ClpS, here from Rhizobiaceae, is a bacterial adapter that delivers proteins to the ATP-dependent Clp protease for destruction. The site in question spans several helices and neighboring loops, mixing hydrophobic and charged side chains.

Target sequence: MSDDTTTTPKTVTKPKLDRPKLYKVILLNDDYTPRDFVIMVLKIVFRMSEETGYRMMLTAHKMGSCVLLVCARDIAETKAKEATDLAKDAGFPMMLTTEPEN

The starting design is a 73-residue minibinder: MEEIEVDLSKLSDSNYAVLQRLFRGFRILFRYFIRNRGEEDDDNDGGITVEELRNKMRDILRAYRRVMKEEKQ

Backbone model:
Amino acid sequence: MSDDTTTTPKTVTKPKLDRPKLYKVILLNDDYTPRDFVIMVLKIVFRMSEETGYRMMLTAHKMGSCVLLVCARDIAETKAKEATDLAKDAGFPMMLTTEPEN
Amino acid sequence: MEEIEVDLSKLSDSNYAVLQRLFRGFRILFRYFIRNRGEEDDDNDGGITVEELRNKMRDILRAYRRVMKEEKQ
């Protein structure tokens, strides 16, 4: 349960500012990629249900973007690139990006 | 949402090209899924199963064949 610091590992960040930063994976709005393809990428790469994928897609459409996941930098960058590359290979403009959570 | 972009009753003049690209896209996704799913066929991952993905690809292919048949008439 306890780690080698003064805090619990899951619920509290360490008191130092050099803790591992979390990154958002963000789906950008896109009016051209077929909805079925967008949802399927979310289901396969992010393991979402159909209903969750649909809601995320609609949020991106409505708000301009949607945060899909918050995780470690390496994972966030890998998933964003994998999903974006899958779309690119299929000939669709769907794009995902990352940014620090802060 | 009802997969409206692949709904067979809503095809338009350009739907052939869209269906072709969509089928190609789903083949790419299928390959990725098989390569990266690992061994879990368990029911705790709210994601898609192999059978569901295969059925979706079959539906897209069926829509494509229907459009090709109608355009030849």
């Amino acid at each position: 349960m306890s780690d080698d610091t003064t805090t619990t590992p899951k619920t509290v960040t360490k008191p130092k500012l050099d803790r591992p930063k979390l990154y958002k994976v963000i789906l950008l709005n896109d009016d051209y990629t077929p909805r079925d393809f967008v949802i399927m990428v979310l289901k396969i790469v992010f393991r979402m249900s159909e209903e969750t994928g649909y809601r995320m897609m609609l949020t991106a459409h409505k708000m301009g973007s949607c945060v899909l996941l918050v995780c470690a930098r390496d994972i966030a960058e890998t998933k964003a690139k994998e999903a974006t590359d899958l779309a690119k290979d299929a000939g669709f403009p769907m794009m995902l990006t990352t940014e620090p959570e802060n | 949402m009802e997969e409206i972009e692949v709904d067979l009753s809503k095809l338009s003049d350009s739907n052939y090209a869209v269906l072709q690209r969509l089928f190609r896209g789903f083949r790419i996704l299928f390959r990725y899924f098989i390569r990266n799913r690992g061994e879990e066929d368990d029911d705790n991952d709210g994601g898609i199963t192999v059978e569901e993905l295969r059925n979706k690809m079959r539906d897209i292919l069926r829509a494509y064949r229907r459009v090709m048949k109608e355009e030849k008439q």

Its first helix lies across target F37, M40, I44 and L86, with its third helix alongside. Each mutant is made from, and compared with, the best design so far, called the baseline. All structures and binding effects here are computed, and none has been checked by experiment.

## Mutant 1: M1->F, E2->K

Both swaps sit at the binder's N-terminus, where neither original residue makes lasting contact with ClpS. The pair is predicted to bind more tightly and becomes the baseline.

F1 settles among target L27, N29, D30, T33, R35, V38, M57, A60 and H61, and its backbone hydrogen-bonds to N29, D30 and H61. K2 rests against target Y32 and pairs its backbone with those of target T33 and R35, while binder I4 picks up target P34. An aromatic ring filling a pocket probably anchors the whole tail, though the two swaps share the credit.

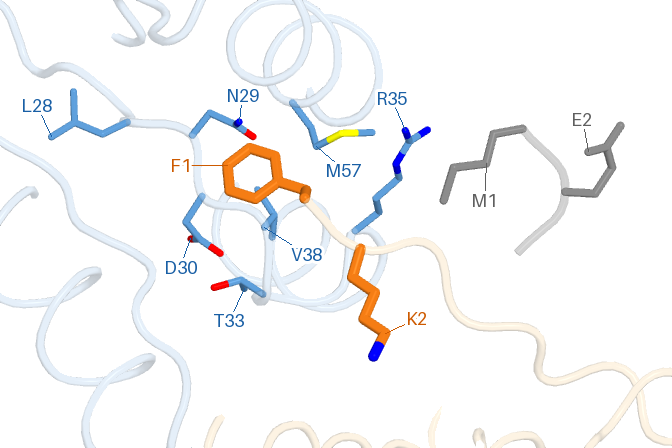
M1->F and E2->K near target N29, D30, V38 and M57, with the old binder laid onto the new pose, old side chains in gray, new ones in orange and target residues in blue. Here and below, any dashes link polar atoms that lie close in one sampled model; a bond that most other predictions lack is treated as absent in the text.

## Mutant 2: G25->M, Y32->L

In the binder's first helix, G25 grazes target F37 and A90. Binder Y32 lies against target I44, V45 and L86 and hydrogen-bonds to E82.

This mutant is predicted to bind far worse, and no reliable bound arrangement emerges. Methionine may crowd a tight spot, and leucine cannot make tyrosine's hydrogen bond, so either could be responsible.

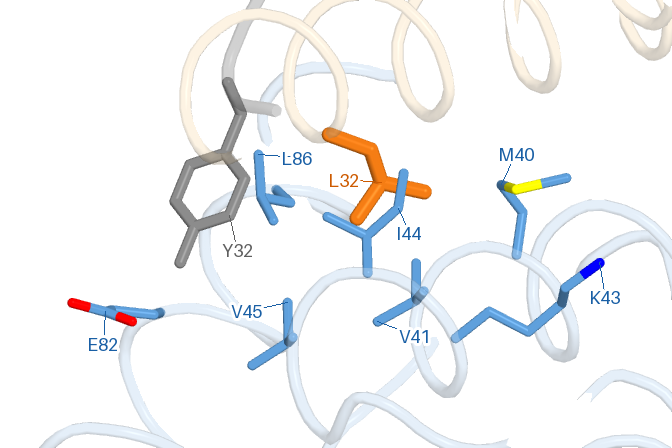
Y32->L, laid onto the earlier design's pose, near target I44, V45, E82 and L86.

## Mutant 3: I28->V, F33->L, K56->L

From the first helix, binder I28 touches target D89 and A90, and binder F33 touches target I44. K56, in the third helix, forms a salt bridge with target D36.

Together the swaps are expected to hurt. V28 and L33 keep their partners, with V28 adding target L86, but L56 only brushes target M40. The missing salt bridge is the likeliest cause.

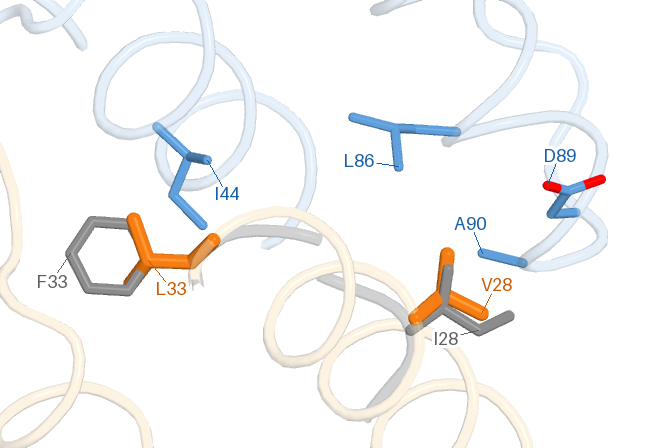
I28->V and F33->L beside target I44, L86, D89 and A90.

## Mutant 4: K56->L

Now the binder lysine that pairs with target D36 is swapped alone. Binding is again predicted to be weaker.

Leucine has no charge to offer the aspartate and makes little contact with target M40, which binder I48 and L53 also let go of. This swap could therefore account for the previous loss by itself.

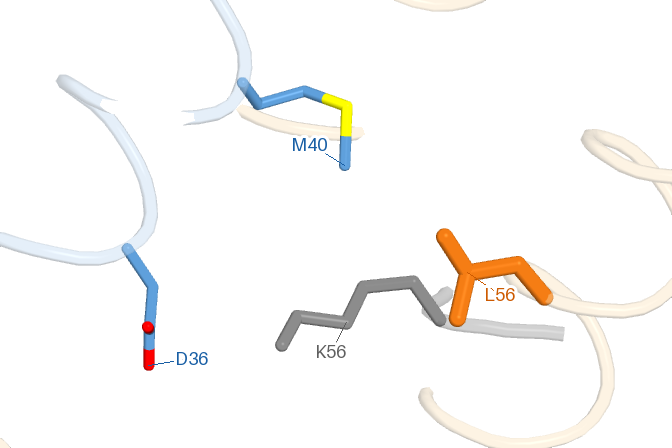
K56->L next to target D36 and M40.

## Mutant 5: G25->S

Binder G25, which skims target F37 and A90 from the first helix, receives a small polar side chain. The swap is predicted to impair binding.

S25 presses against target F37 and F92, so more contact is not necessarily a benefit. A hydroxyl may be poorly accommodated between aromatic rings, or there may be little room for any side chain, which would also fit the methionine mutant.

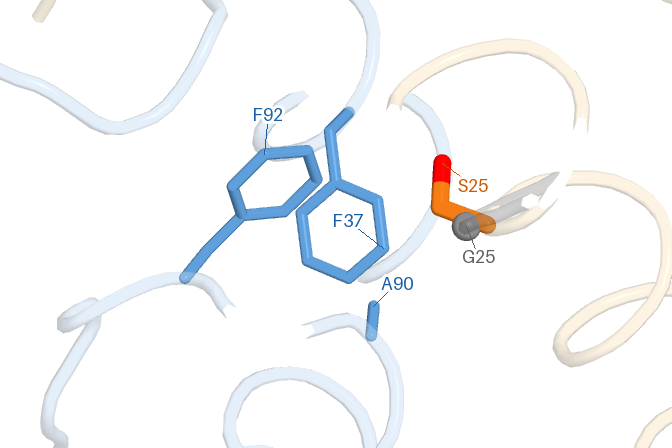
G25->S among target F37, A90 and F92.

## Mutant 6: R24->K

Binder R24, also in the first helix, only grazes target D89 and A90. With lysine, predicted binding is essentially unchanged, and the baseline stays. K24 has no lasting target contact, suggesting that the arginine contributes little.

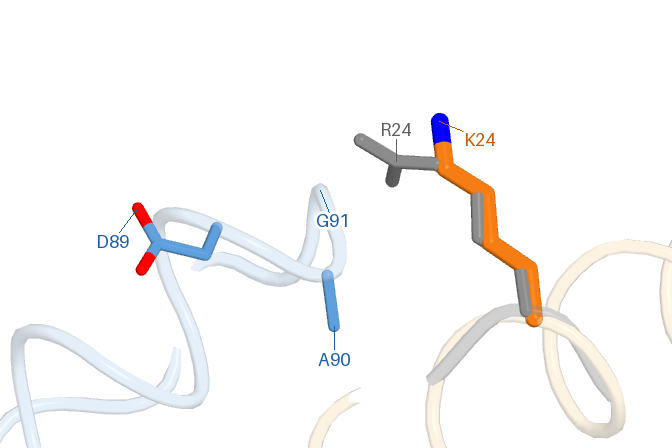
R24->K near target D89, A90 and G91.

## Mutant 7: F1->I, L29->V

Binder F1 occupies the pocket by target V38 and M57, while L29, in the first helix, covers target F37, M40, V41 and L86.

The mutant is predicted to bind much more weakly and cannot be placed on the target with confidence. Both replacements are hydrophobic, but their smaller, beta-branched shapes may fill these sites poorly. Their effects cannot be separated.

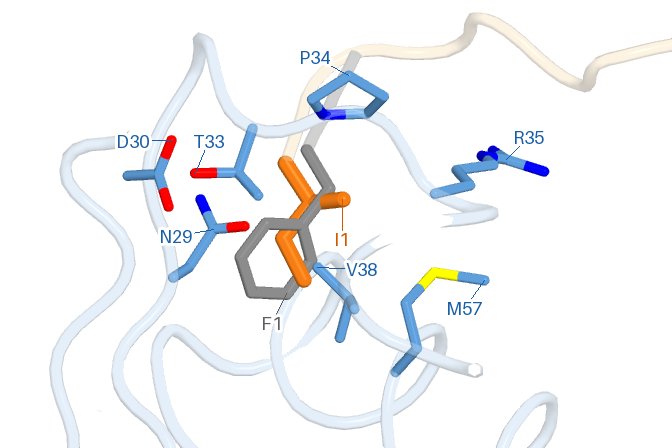
F1->I with target N29, D30, T33, V38 and M57.

## Mutant 8: K2->E, L29->K, R37->Q

Binder K2 leans on target Y32 and makes backbone bonds to T33 and R35. Binder L29 sits on the hydrophobic patch around target F37, and loop residue R37 has no regular partner on ClpS.

These swaps are expected to hurt badly, leaving no trustworthy model of the complex. Burying a charge at binder position 29 is a plausible cause, although the charge reversal at position 2 could contribute.

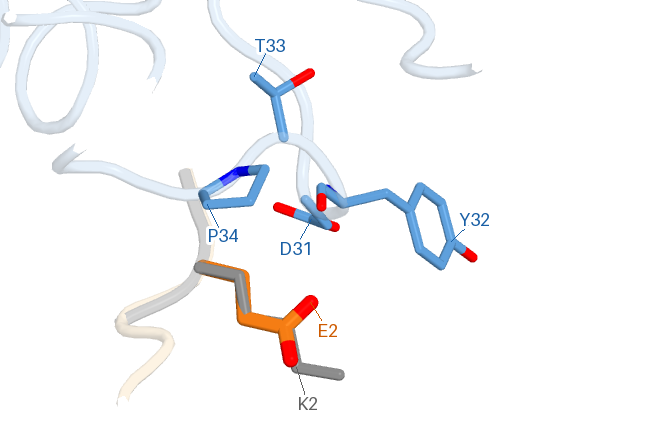
K2->E beside target D31, Y32, T33 and P34.

## Mutant 9: G47->A, L53->F, A63->L

Binder G47, in a loop, lightly touches target R47 and M48. In the third helix, L53 rests on target M40, while A63 makes no sustained contact. The combination is predicted to improve binding, and all three swaps enter the baseline.

F53 reaches both target M40 and I44. Elsewhere, binder E3 gains contact with target R35, and binder K56 with target M40. Since A47 remains marginal and L63 stays off the interface, the ring's broader hydrophobic coverage is the most natural explanation, though it is not tested alone.

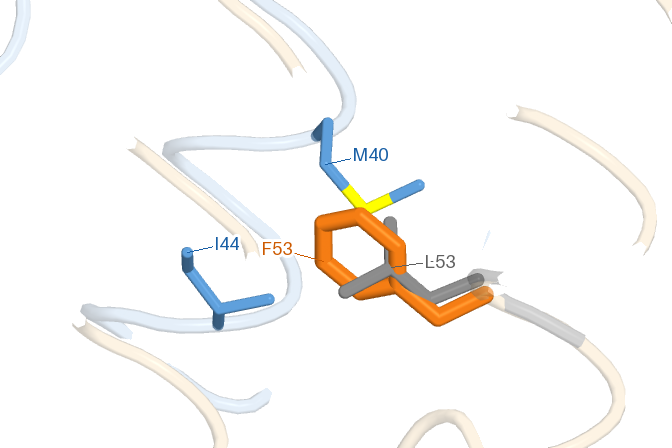
L53->F beside target M40 and I44.

## Mutant 10: F1->L, F26->G

Two binder phenylalanines change: F1 in the pocket, and F26, which lies against target D36, F37 and M40 from the first helix.

Predicted binding is far worse, with no dependable placement on ClpS. Glycine removes a large contact surface and may loosen the helix, so this result cannot tell us whether the pocket would accept leucine.

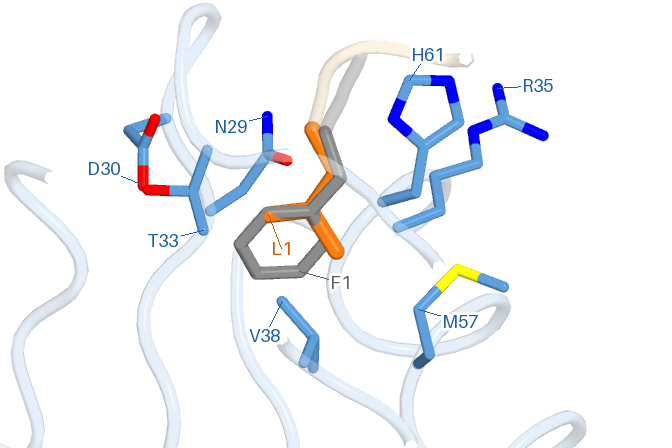
F1->L with target N29, D30, V38, M57 and H61.

## Mutant 11: D42->E

D42, in the binder's second helix, has no persistent target contact. Lengthening it is expected to make little difference, and the swap is not kept. E42 carries the same charge and likewise stays off the target, which probably explains why.

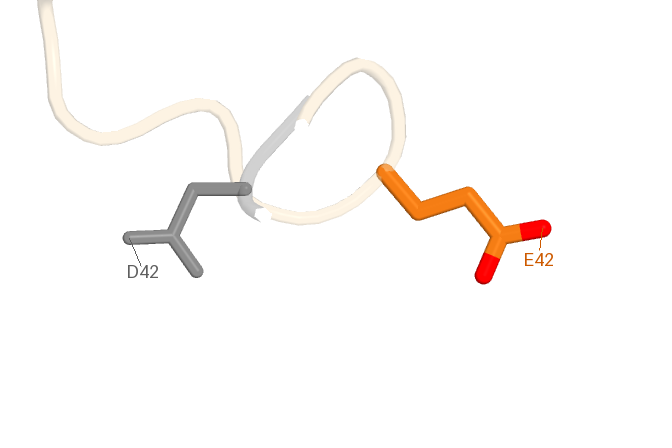
D42->E, with the old binder laid onto the new pose and no target residue close enough to draw.

## Mutant 12: E3->T, A47->R

In the binder's tail, E3 rests against target R35, while loop residue A47 just reaches target R47. The mutant is predicted to bind about as well as the baseline, which stays in place.

T3 hydrogen-bonds to target R35. The new binder arginine bonds to the backbone of target I44 but also lies against target R47, so repulsion between the positive charges may cancel any gain.

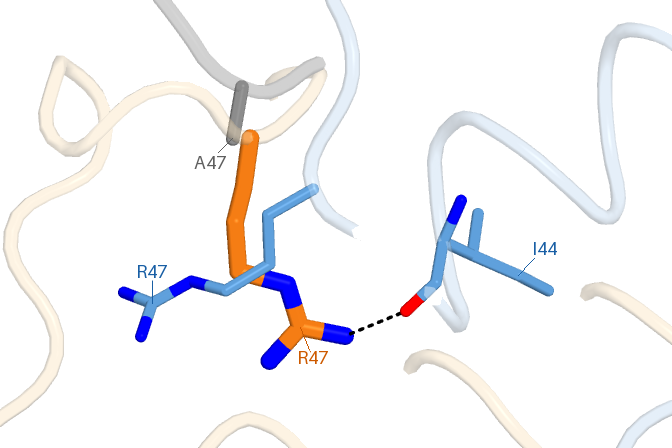
Binder A47->R near target I44 and R47.

## Mutant 13: D45->P

Binder D45 is a loop residue in glancing contact with target R47. The proline version is predicted to bind better and becomes the baseline.

P45 itself makes no lasting contact, but binder D41 now forms a salt bridge with target R47. Proline restricts the backbone and may hold the loop in a shape that favors this pairing.

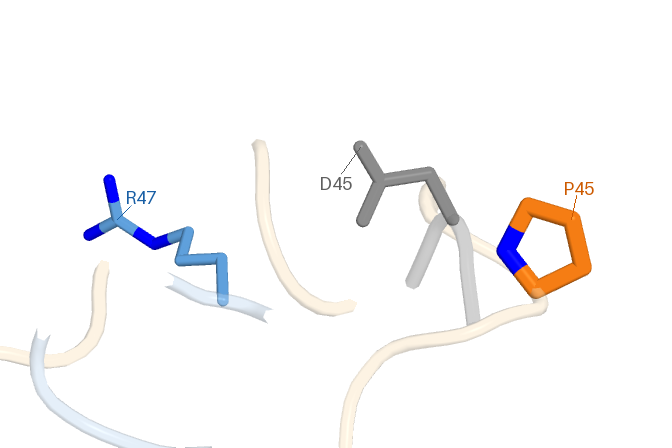
D45->P near target R47.

## Mutant 14: I28->P

Proline next replaces binder I28, which contacts target D89 and A90 from the first helix. This is predicted to impair binding severely.

P28 loses both partners and only skims target L86. Proline lacks the amide hydrogen that a helix needs, so it probably distorts the main binding helix too.

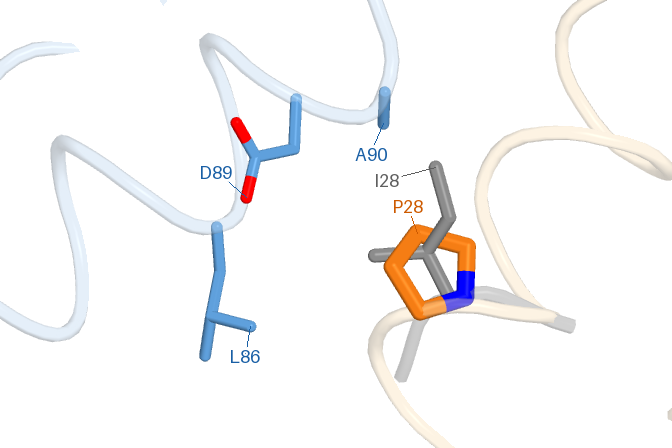
I28->P beside target L86, D89 and A90.

## Mutant 15: I28->V, Y32->F, E70->I

Binder I28 touches target D89 and A90, and binder Y32 meets target I44, V45 and L86 while hydrogen-bonding to E82. E70, in the third helix, is off the interface. The trio is predicted to bind much more weakly.

V28 keeps its partners and I70 gains none, but F32 loses the hydrogen bond and target V45. Binder L22 also leaves target F37, and the salt bridge to target R47 disappears as one forms between binder E3 and target R35. These scattered changes suggest a shifted fit without identifying one culprit.

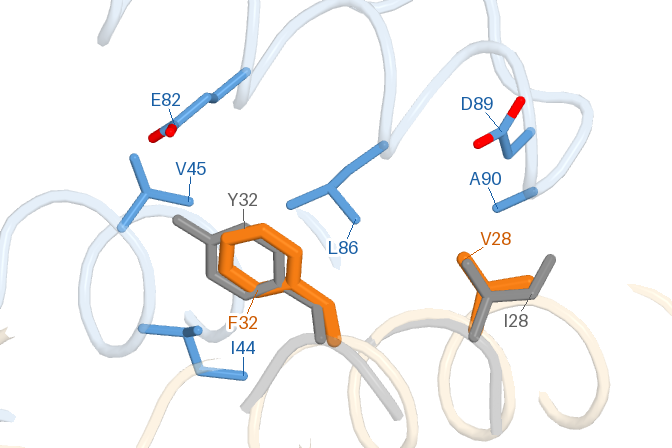
Y32->F and I28->V with target I44, V45, E82, L86, D89 and A90.

## Mutant 16: Y32->F, I48->L, V67->W

Binder Y32 again gives up the hydroxyl that bonds to target E82. Loop residue I48 contacts target M40 and K43, and V67, in the third helix, has no steady partner on ClpS. Binding is expected to stay about level, so the baseline holds.

F32 lies against target I44, V45, E82 and L86, L48 makes only faint contacts, and W67 stays clear. The hydroxyl seems dispensable here, so its loss alone is unlikely to explain the previous result.

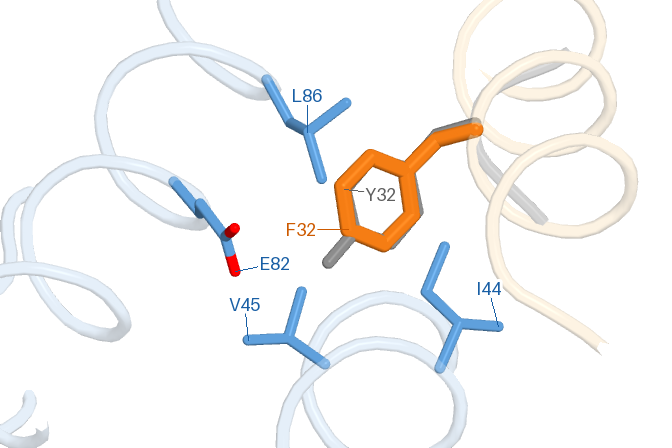
Y32->F beside target I44, V45, E82 and L86.

## The final design

Mutant 13 is the overall best and is predicted to bind far more tightly than the start, with a confidently modeled interface. It carries M1->F, E2->K, D45->P, G47->A, L53->F and A63->L.

Final sequence: FKEIEVDLSKLSDSNYAVLQRLFRGFRILFRYFIRNRGEEDDDNPGAITVEEFRNKMRDILRLYRRVMKEEKQ

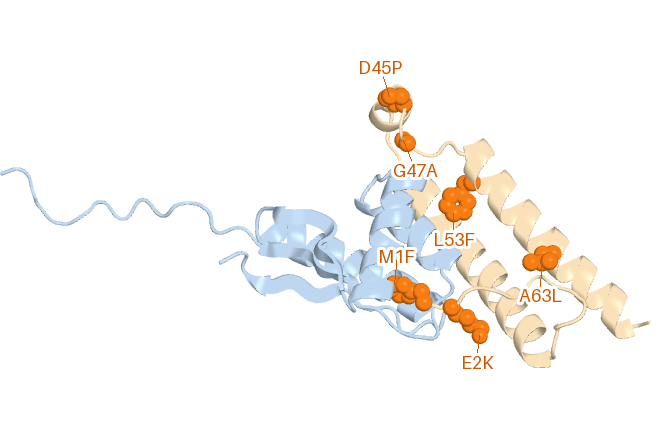
The final complex, with the target in pale blue, the binder in pale orange and side chains that differ from the start as orange spheres.

## What ClpS wants from a binder

The predictions favor an N-terminal phenylalanine in the pocket by target V38 and M57, followed by a lysine, with both backbones hydrogen-bonded to the target. They also favor large hydrophobic side chains at binder positions 22, 26, 29, 32 and 53, covering the surface around target F37, M40, I44 and L86. At the edges, they favor complementary charges: binder K56 against target D36, and binder D41 against target R47, apparently helped by a loop proline.

They argue against proline within the first helix, adding a side chain at binder G25, and removing the charge at binder position 56. Shrinking binder F1, F26 or L29, or putting a charge at position 29, also looks risky, though that evidence comes only from combined swaps.